# Fitting a minibinder to a nitroreductase domain

The starting design is a 63-residue minibinder with no settled place on its target: the modelling cannot say with confidence how it sits. That target is a nitroreductase domain-containing protein from Bacillota, and the sequence used here may cover just one domain of it.

Target sequence: MLGEKQDFLWDTTYAVFDGQVAREKIDGFRNGYGTILYFIDENVVESLQEQFEFYADKFPVWANQANGMLQFNLWVALREAGIGASLQHYNPVINEAVAKLFDLSPKWTLMAQMPFGGFEEEPAPKEKEDIAKRVIIKK

Starting design: MRPGFVIVVKGLSSDLSDFTEEELENGSEFDLVQRILQGPPIDSLKITKEVIDEIKKRLKESQ

Predicted complex (target, then binder):
Amino acid sequence: MLGEKQDFLWDTTYAVFDGQVAREKIDGFRNGYGTILYFIDENVVESLQEQFEFYADKFPVWANQANGMLQFNLWVALREAGIGASLQHYNPVINEAVAKLFDLSPKWTLMAQMPFGGFEEEPAPKEKEDIAKRVIIKK
Amino acid sequence: MRPGFVIVVKGLSSDLSDFTEEELENGSEFDLVQRILQGPPIDSLKITKEVIDEIKKRLKESQ
Repeated sequence: MLGEKQDFLWDTTYAVFDGQVAREKIDGFRNGYGTILYFIDENVVESLQEQFEFYADKFPVWANQANGMLQFNLWVALREAGIGASLQHYNPVINEAVAKLFDLSPKWTLMAQMPFGGFEEEPAPKEKEDIAKRVIIKK
Repeated sequence: MRPGFVIVVKGLSSDLSDFTEEELENGSEFDLVQRILQGPPIDSLKITKEVIDEIKKRLKESQ
């Protein structure tokens, strides 16, 4: 009984990708402590768009940014609790299957999956891109 | 033994009834995004705390 929901999630993901993802990677997620599924409730976005029509084009962007901040907050909180996590984007391919599996509203858009507490080895050290290509200081 | 649970998080506050056009006109984009995520002003990130507390509870029960 323990782990049944997570097993269904990752078994379904593996099946939907039909051999396009590594079994070992999926098994790592499947065997972990748990998985967080991140959604945006589009009803909230639509309600704000209806109430504040002048800003209607902004709310989808802001909702996405808010979801990203939540993902980061939870990732940090898990790491502070000694629990490793990773962020996965098997959406939108799994969206319909996940909604059916957990009987979720069609107005909930799946944004990401965060398996945590599973087997996850860091890759061997690699040379990193020169920080000057990503950080530009202007005077 | 692993708990293996799945946590579903919607991310957006359901309590935005006091959100105003003045906030939209005067707020920074960062403040507005945080307002939408958290809802009414509070001292802490309630959803983050609730998720972490549930995880800790489930891990303790699995020992």

Every structure and binding outcome below comes from prediction, and none has been measured. Each new design is made from the baseline, meaning the best design so far, and is compared with it. Edited residues always belong to the binder.

## The N-terminal loop and the strand

What does Arg2Leu do in the binder's N-terminal loop? Predicted binding stays about the same, so the starting design remains the baseline. The edit trades a positive charge for a hydrophobic side chain, but the leucine finds no consistent partner on the target.

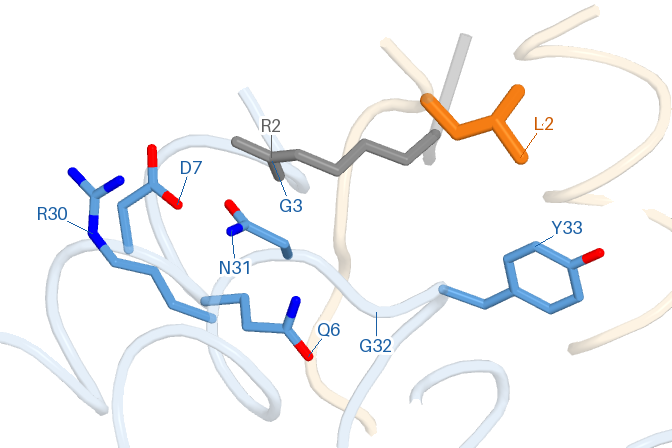
Arg2Leu near target Asn31, Gly32 and Tyr33, with the old side chain in gray, the new one in orange and target residues in blue. Throughout, dashed lines are the polar contacts of just the one model drawn; a bond that most other predictions lack is treated as absent in the text.

How does Val9Ile, in the binder's strand, fare? This design is predicted to bind more tightly and becomes the baseline. The isoleucine rests against target Ile36, while its backbone hydrogen-bonds to the backbone of target Leu37 and Phe39, as neighboring strands do in a sheet.

Valine and isoleucine both branch close to the backbone and suit strands, but isoleucine has an extra carbon, which may fill the space beside the target's hydrophobic strand better. With no reliable placement for the starting design, the old and new contacts cannot be compared.

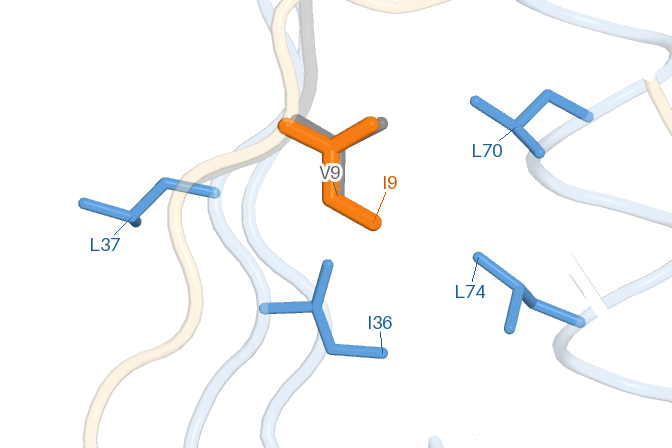
Val9Ile with target Ile36, Leu37, Leu70 and Leu74.

What happens with Gly11Phe, farther along the same strand? The result is expected to be a stronger binder, and the edit is carried forward. Glycine offers only backbone hydrogen bonding to target Phe39. Phenylalanine keeps that link, lays its ring against target Ala66 and Leu70, and adds a hydrogen bond from its backbone to target Asn67.

These new partners all lie on a target helix. The likely benefit is that a position already paired with the target's strand now covers nonpolar helix surface too, which glycine has no side chain to reach.

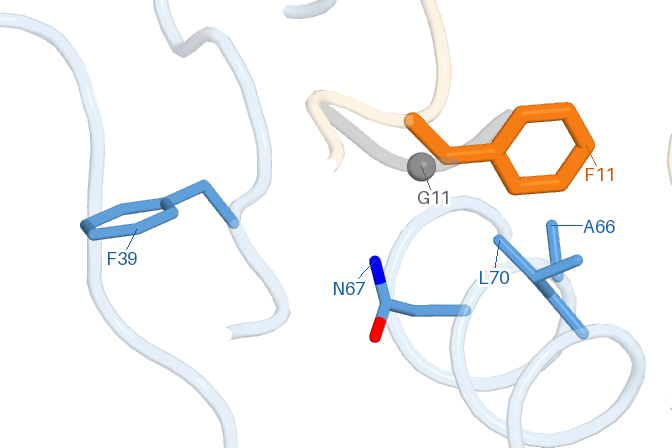
Gly11Phe with target Phe39, Ala66, Asn67 and Leu70.

## The long helix and the loops

What comes of Asp15Thr+Pro40Trp, which changes both the loop after the strand and the binder's long helix? Tighter binding is predicted, and both edits join the baseline. In the loop, aspartate has no consistent target contact, and threonine only grazes target Leu48. In the helix, proline meets target Ala66, whereas tryptophan reaches target Leu48 and Trp62 as well. Binder Leu16 also gains a contact with target Ser47.

The broad tryptophan ring plausibly buries more of this hydrophobic patch, and replacing proline may make the helix more regular. Neither edit is tried alone, however, so the credit belongs to the pair.

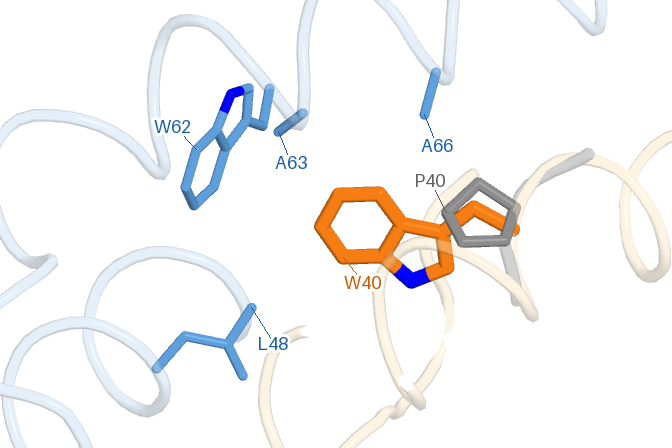
Pro40Trp with target Leu48, Trp62, Ala63 and Ala66.

How about Pro3Leu+Ile52Val, in the N-terminal loop and the long helix? The design is expected to bind about as well as the baseline, and neither edit is kept. Proline skims target Tyr33, and leucine adds only a faint touch on target Gly3. In the helix, the shorter valine still meets target Ala77 and Leu78 but no longer reaches target Leu74.

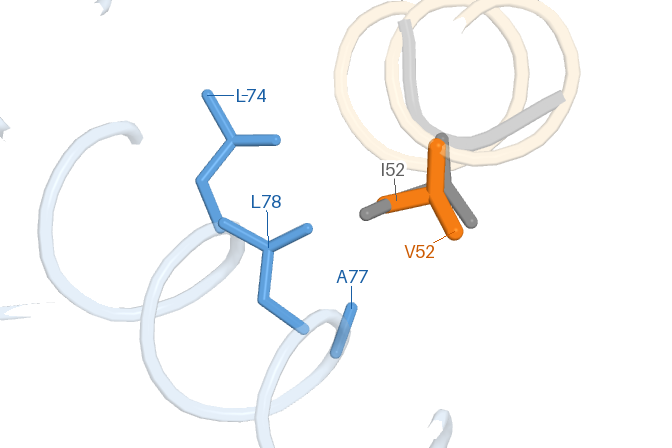
Ile52Val with target Leu74, Ala77 and Leu78.

What is the effect of Glu29Asp, early in the long helix? Predicted binding hardly moves, and the baseline stands. Glutamate lies against target Phe52 and Tyr55 and hydrogen-bonds to the backbone of target Glu53 and Phe54. Aspartate carries the same charge on a shorter arm and retains only the contact with target Phe52. The lost hydrogen bonds may be worth little because water can satisfy that target loop instead.

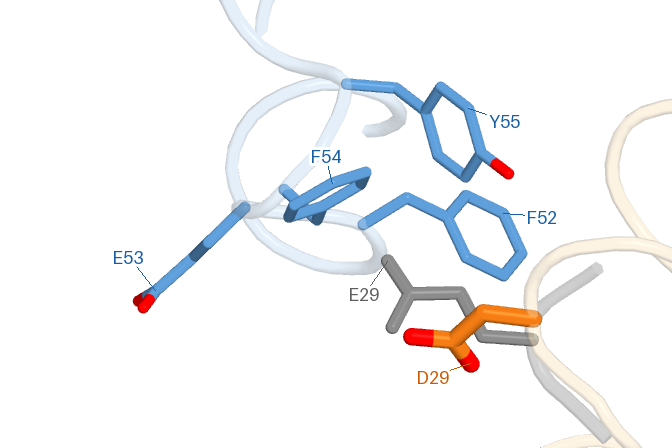
Glu29Asp beside target Phe52, Glu53, Phe54 and Tyr55.

What does Ile52Val do by itself? It leaves expected binding about where it was, so isoleucine stays. Once again the contact with target Leu74 disappears while those with target Ala77 and Leu78 survive. This part of the hydrophobic interface seems to tolerate a slightly smaller side chain.

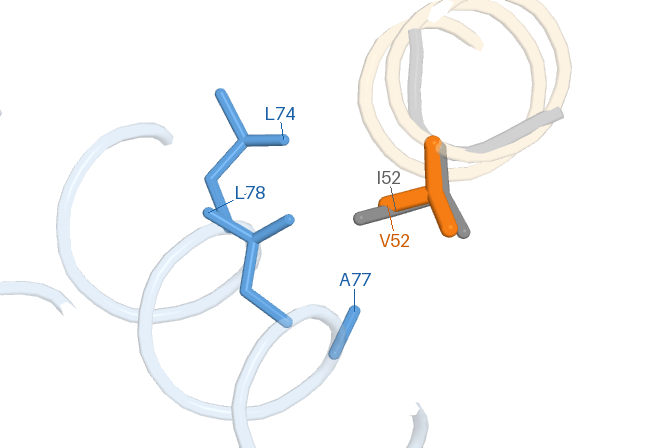
Ile52Val beside target Leu74, Ala77 and Leu78.

And Met1Leu, at the very start of the binder? The prediction is essentially unchanged, as is the baseline. Neither methionine nor leucine holds a lasting contact with the target, so the swap probably has little to act on.

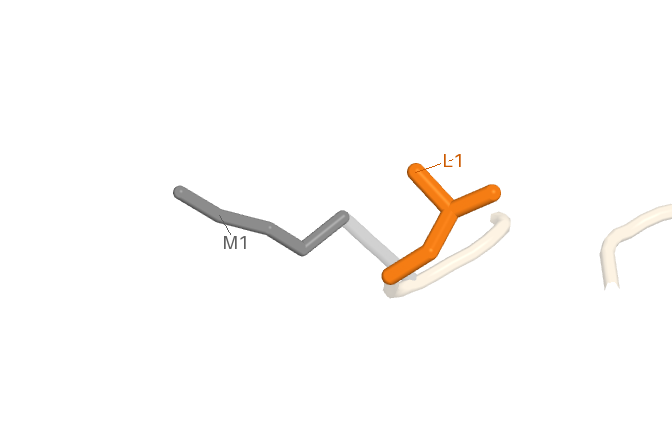
Met1Leu, with no target residue close enough to be drawn.

## Around the target's aromatic residues

Where does Lys10Val+Glu29Asp, spanning strand and helix, leave the design? It comes out level with the baseline in predicted binding and is set aside. Lysine forms a salt bridge with target Asp41 and lies against both that residue and target Trp108. Valine touches the same residues but cannot pair with the charge. The aspartate, as before, keeps only target Phe52. Even together, these polar losses carry no evident cost.

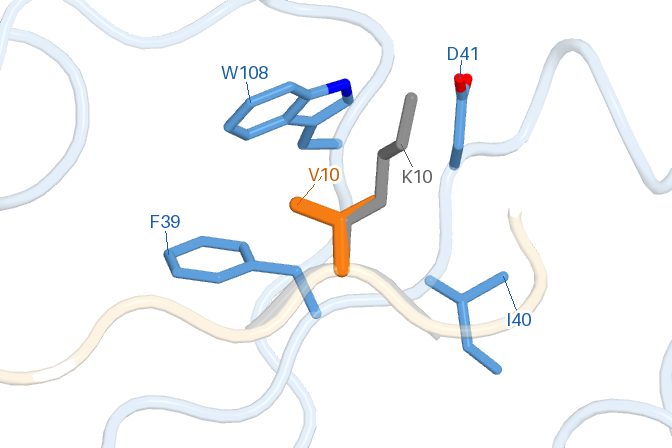
Lys10Val with target Phe39, Ile40, Asp41 and Trp108.

How does the long helix take Val33Ile? Modelled binding is much the same, and valine is retained. Either side chain nestles among target Phe52, Tyr55, Phe59 and Trp62, so the added carbon finds no new partner in this aromatic cluster. Elsewhere, hydrogen bonds are lost between binder Gly4 and target Gln6, and between binder Glu29 and target Glu53.

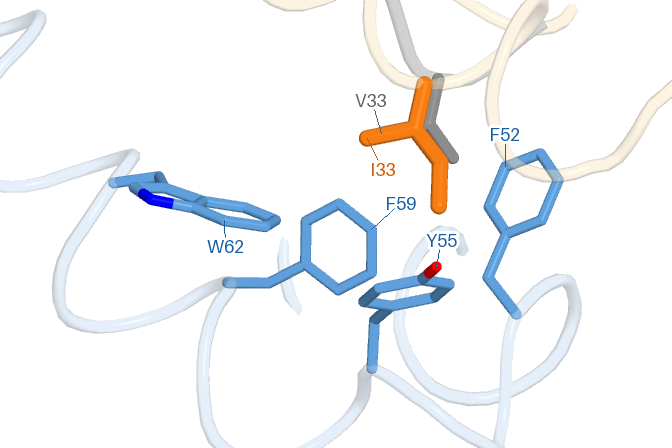
Val33Ile among target Phe52, Tyr55, Phe59 and Trp62.

What follows from Pro3Asp, which puts a negative charge in the N-terminal loop? No real shift in binding is predicted, and the edit is dropped. Proline brushes target Tyr33, while aspartate brushes both it and target Glu4. Neighboring binder Gly4 loses its backbone hydrogen bonds to target Gln6 and Tyr33, which suggests that the interface depends little on this loop.

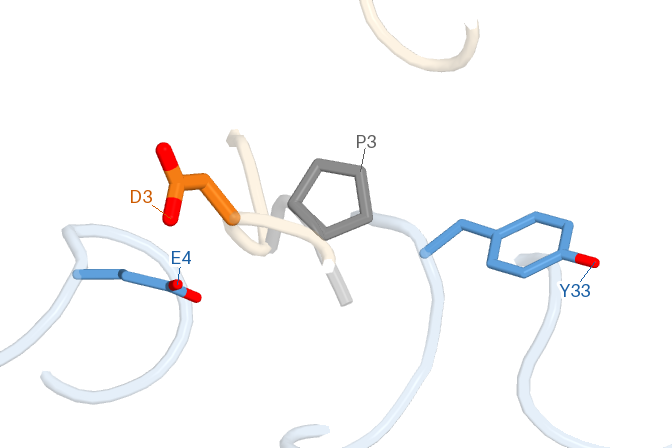
Pro3Asp near target Glu4 and Tyr33.

What about Phe30Glu, an aromatic ring exchanged for an acid on the long helix? The design is expected to be neither a stronger nor a weaker binder, so the baseline holds. Both residues make only glancing contact with target Tyr55. The position probably sits at the rim of the interface, where even a drastic change of chemistry can be absorbed.

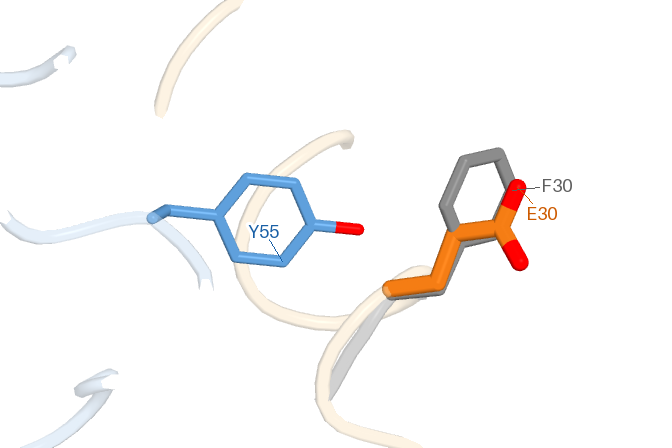
Phe30Glu beside target Tyr55.

How do the helix edits Phe30Glu+Leu32Met behave together? They roughly match the baseline in predicted binding, and neither is adopted. The glutamate again just skims target Tyr55, and methionine takes over leucine's contact with target Phe52, as a similarly sized nonpolar residue might. The hydrogen bonds from binder Gly4 to target Gln6 and from binder Glu29 to target Glu53 drop out.

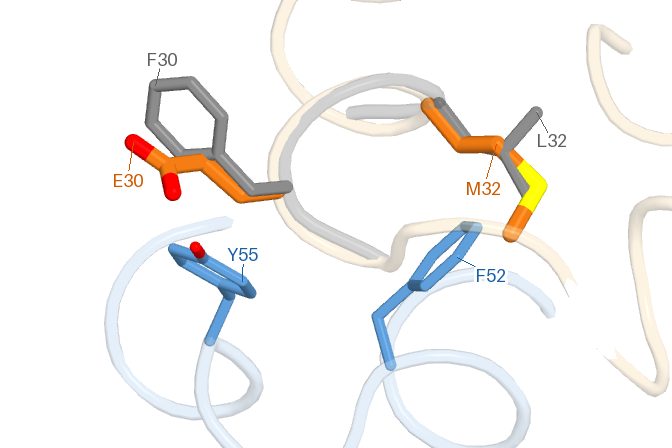
Phe30Glu+Leu32Met with target Phe52 and Tyr55.

What does reversing a charge on the helix with Glu29Lys bring? Expected binding remains similar, and glutamate keeps its place. Lysine gives up the hydrogen bonds to the target loop and the contacts with target Phe52 and Tyr55, leaning on target Phe54 instead. Binder Phe30 now settles against target Phe54 and Tyr55, while binder Ile52 loses target Leu74. Gains may offset losses here, but given the aspartate result, the simpler reading is that glutamate's particular contacts are dispensable.

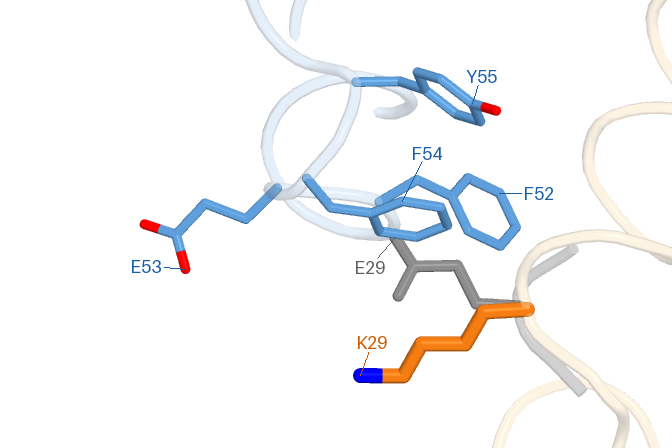
Glu29Lys beside target Phe52, Glu53, Phe54 and Tyr55.

## Along the target's helix and strands

How does Ile47Arg play out, farther down the long helix? It makes little difference to predicted binding and is not carried forward. Both residues contact target Leu70. Arginine's hydrocarbon stem may stand in for isoleucine while its charged tip stays in water.

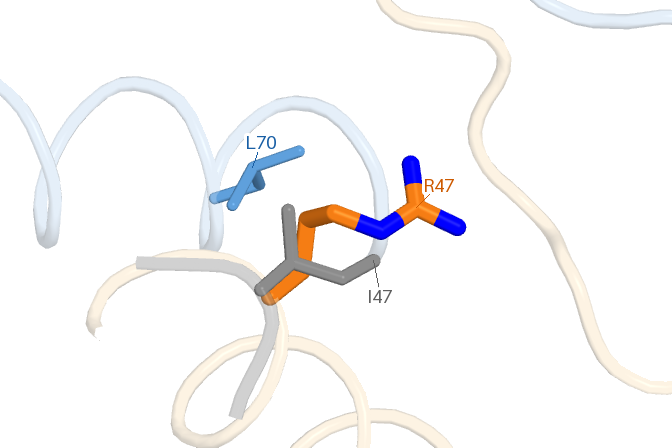
Ile47Arg next to target Leu70.

What happens when the strand receives Lys10Leu? The design is predicted to bind about as tightly as the baseline, which keeps its lysine. Leucine loses the salt bridge, still touches target Asp41 and Trp108, and adds target Phe39 and Ile40. Since valine is also tolerated here, without those additions, neither the charge nor the wider contact appears decisive.

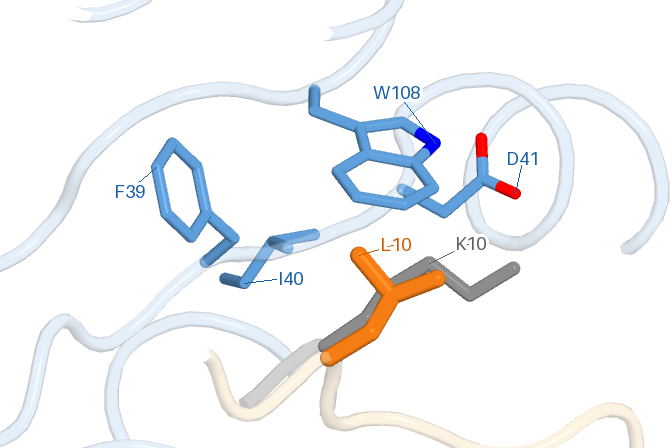
Lys10Leu with target Phe39, Ile40, Asp41 and Trp108.

What does Ile7Gln, a polar substitution in the strand, do? Computed binding holds roughly steady, and the baseline is unchanged. Glutamine preserves both the backbone hydrogen bonds to target Thr35 and Leu37 and the contact with target Ile36. Strand pairing runs through main-chain atoms, which may explain why such different side chains serve about equally well.

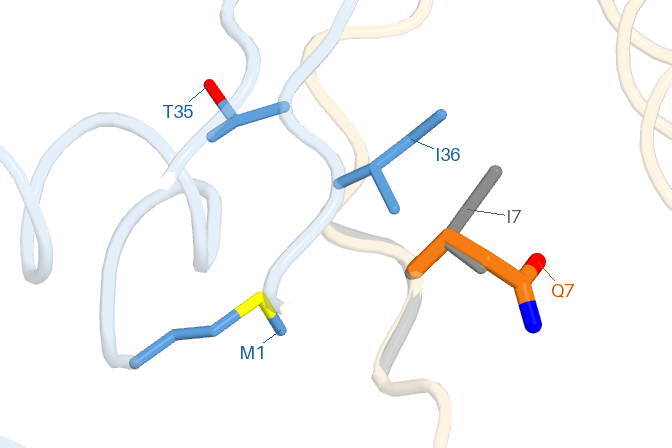
Ile7Gln with target Met1, Thr35 and Ile36.

How does Arg2Gln fare in the N-terminal loop? Binding is expected to be comparable, so arginine remains. In the baseline, arginine rests on target Asn31 and Gly32, whereas glutamine only grazes target Asn31 and Tyr33. Binder Gly4 also loses its backbone link to target Tyr33. As with the earlier leucine, the identity of this residue seems to matter little.

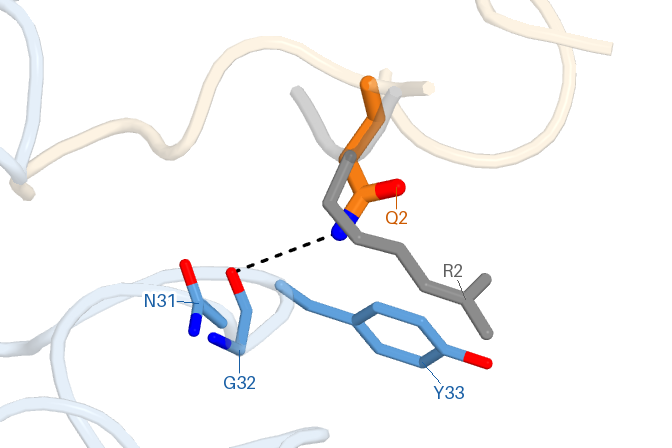
Arg2Gln near target Asn31, Gly32 and Tyr33.

## The whole interface

The best design carries Val9Ile+Gly11Phe+Asp15Thr+Pro40Trp. It is predicted to bind far more tightly than the starting design, and its interface is modelled with confidence.

Best design: MRPGFVIVIKFLSSTLSDFTEEELENGSEFDLVQRILQGWPIDSLKITKEVIDEIKKRLKESQ

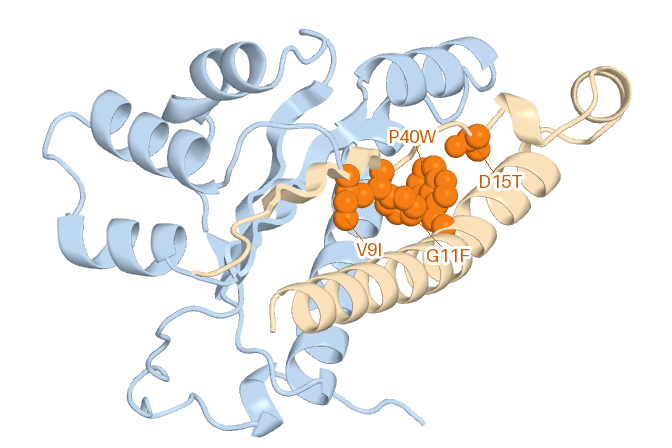
The whole complex, with the target in pale blue, the binder in pale orange and the side chains that differ from the start as orange spheres.

The predictions favor a binder that pairs a strand with the target's strand and covers the neighboring helices with nonpolar side chains. Binder Phe5, Ile7, Ile9 and Phe11 supply backbone hydrogen bonds along target Tyr33 to Phe39. On that binder strand, position 9 does better with isoleucine than valine, and position 11 benefits from an aromatic ring reaching target Ala66 and Leu70.

On the long helix, the favored design puts a large aromatic, binder Trp40, against target Leu48, Trp62 and Ala66, although its benefit is seen only together with binder Thr15. Medium-sized nonpolar residues suit binder positions 32 and 33, by target Phe52, and position 52, by target Ala77 and Leu78. Binder Leu12, Leu16, Ile36 and Leu37 extend the hydrophobic surface, but their importance is untested.

No design here is predicted to bind clearly more weakly than its baseline, so the main thing to avoid is undoing the gains with a return to binder Val9, Gly11 or the Asp15 and Pro40 pair. The predictions also give little reason to tune the binder's first three residues or position 30, or to rely on the polar contacts of binder Lys10 and Glu29. They favor a paired backbone and hydrophobic bulk placed beside target Ile36 and across the helix face from target Trp62 to Leu70.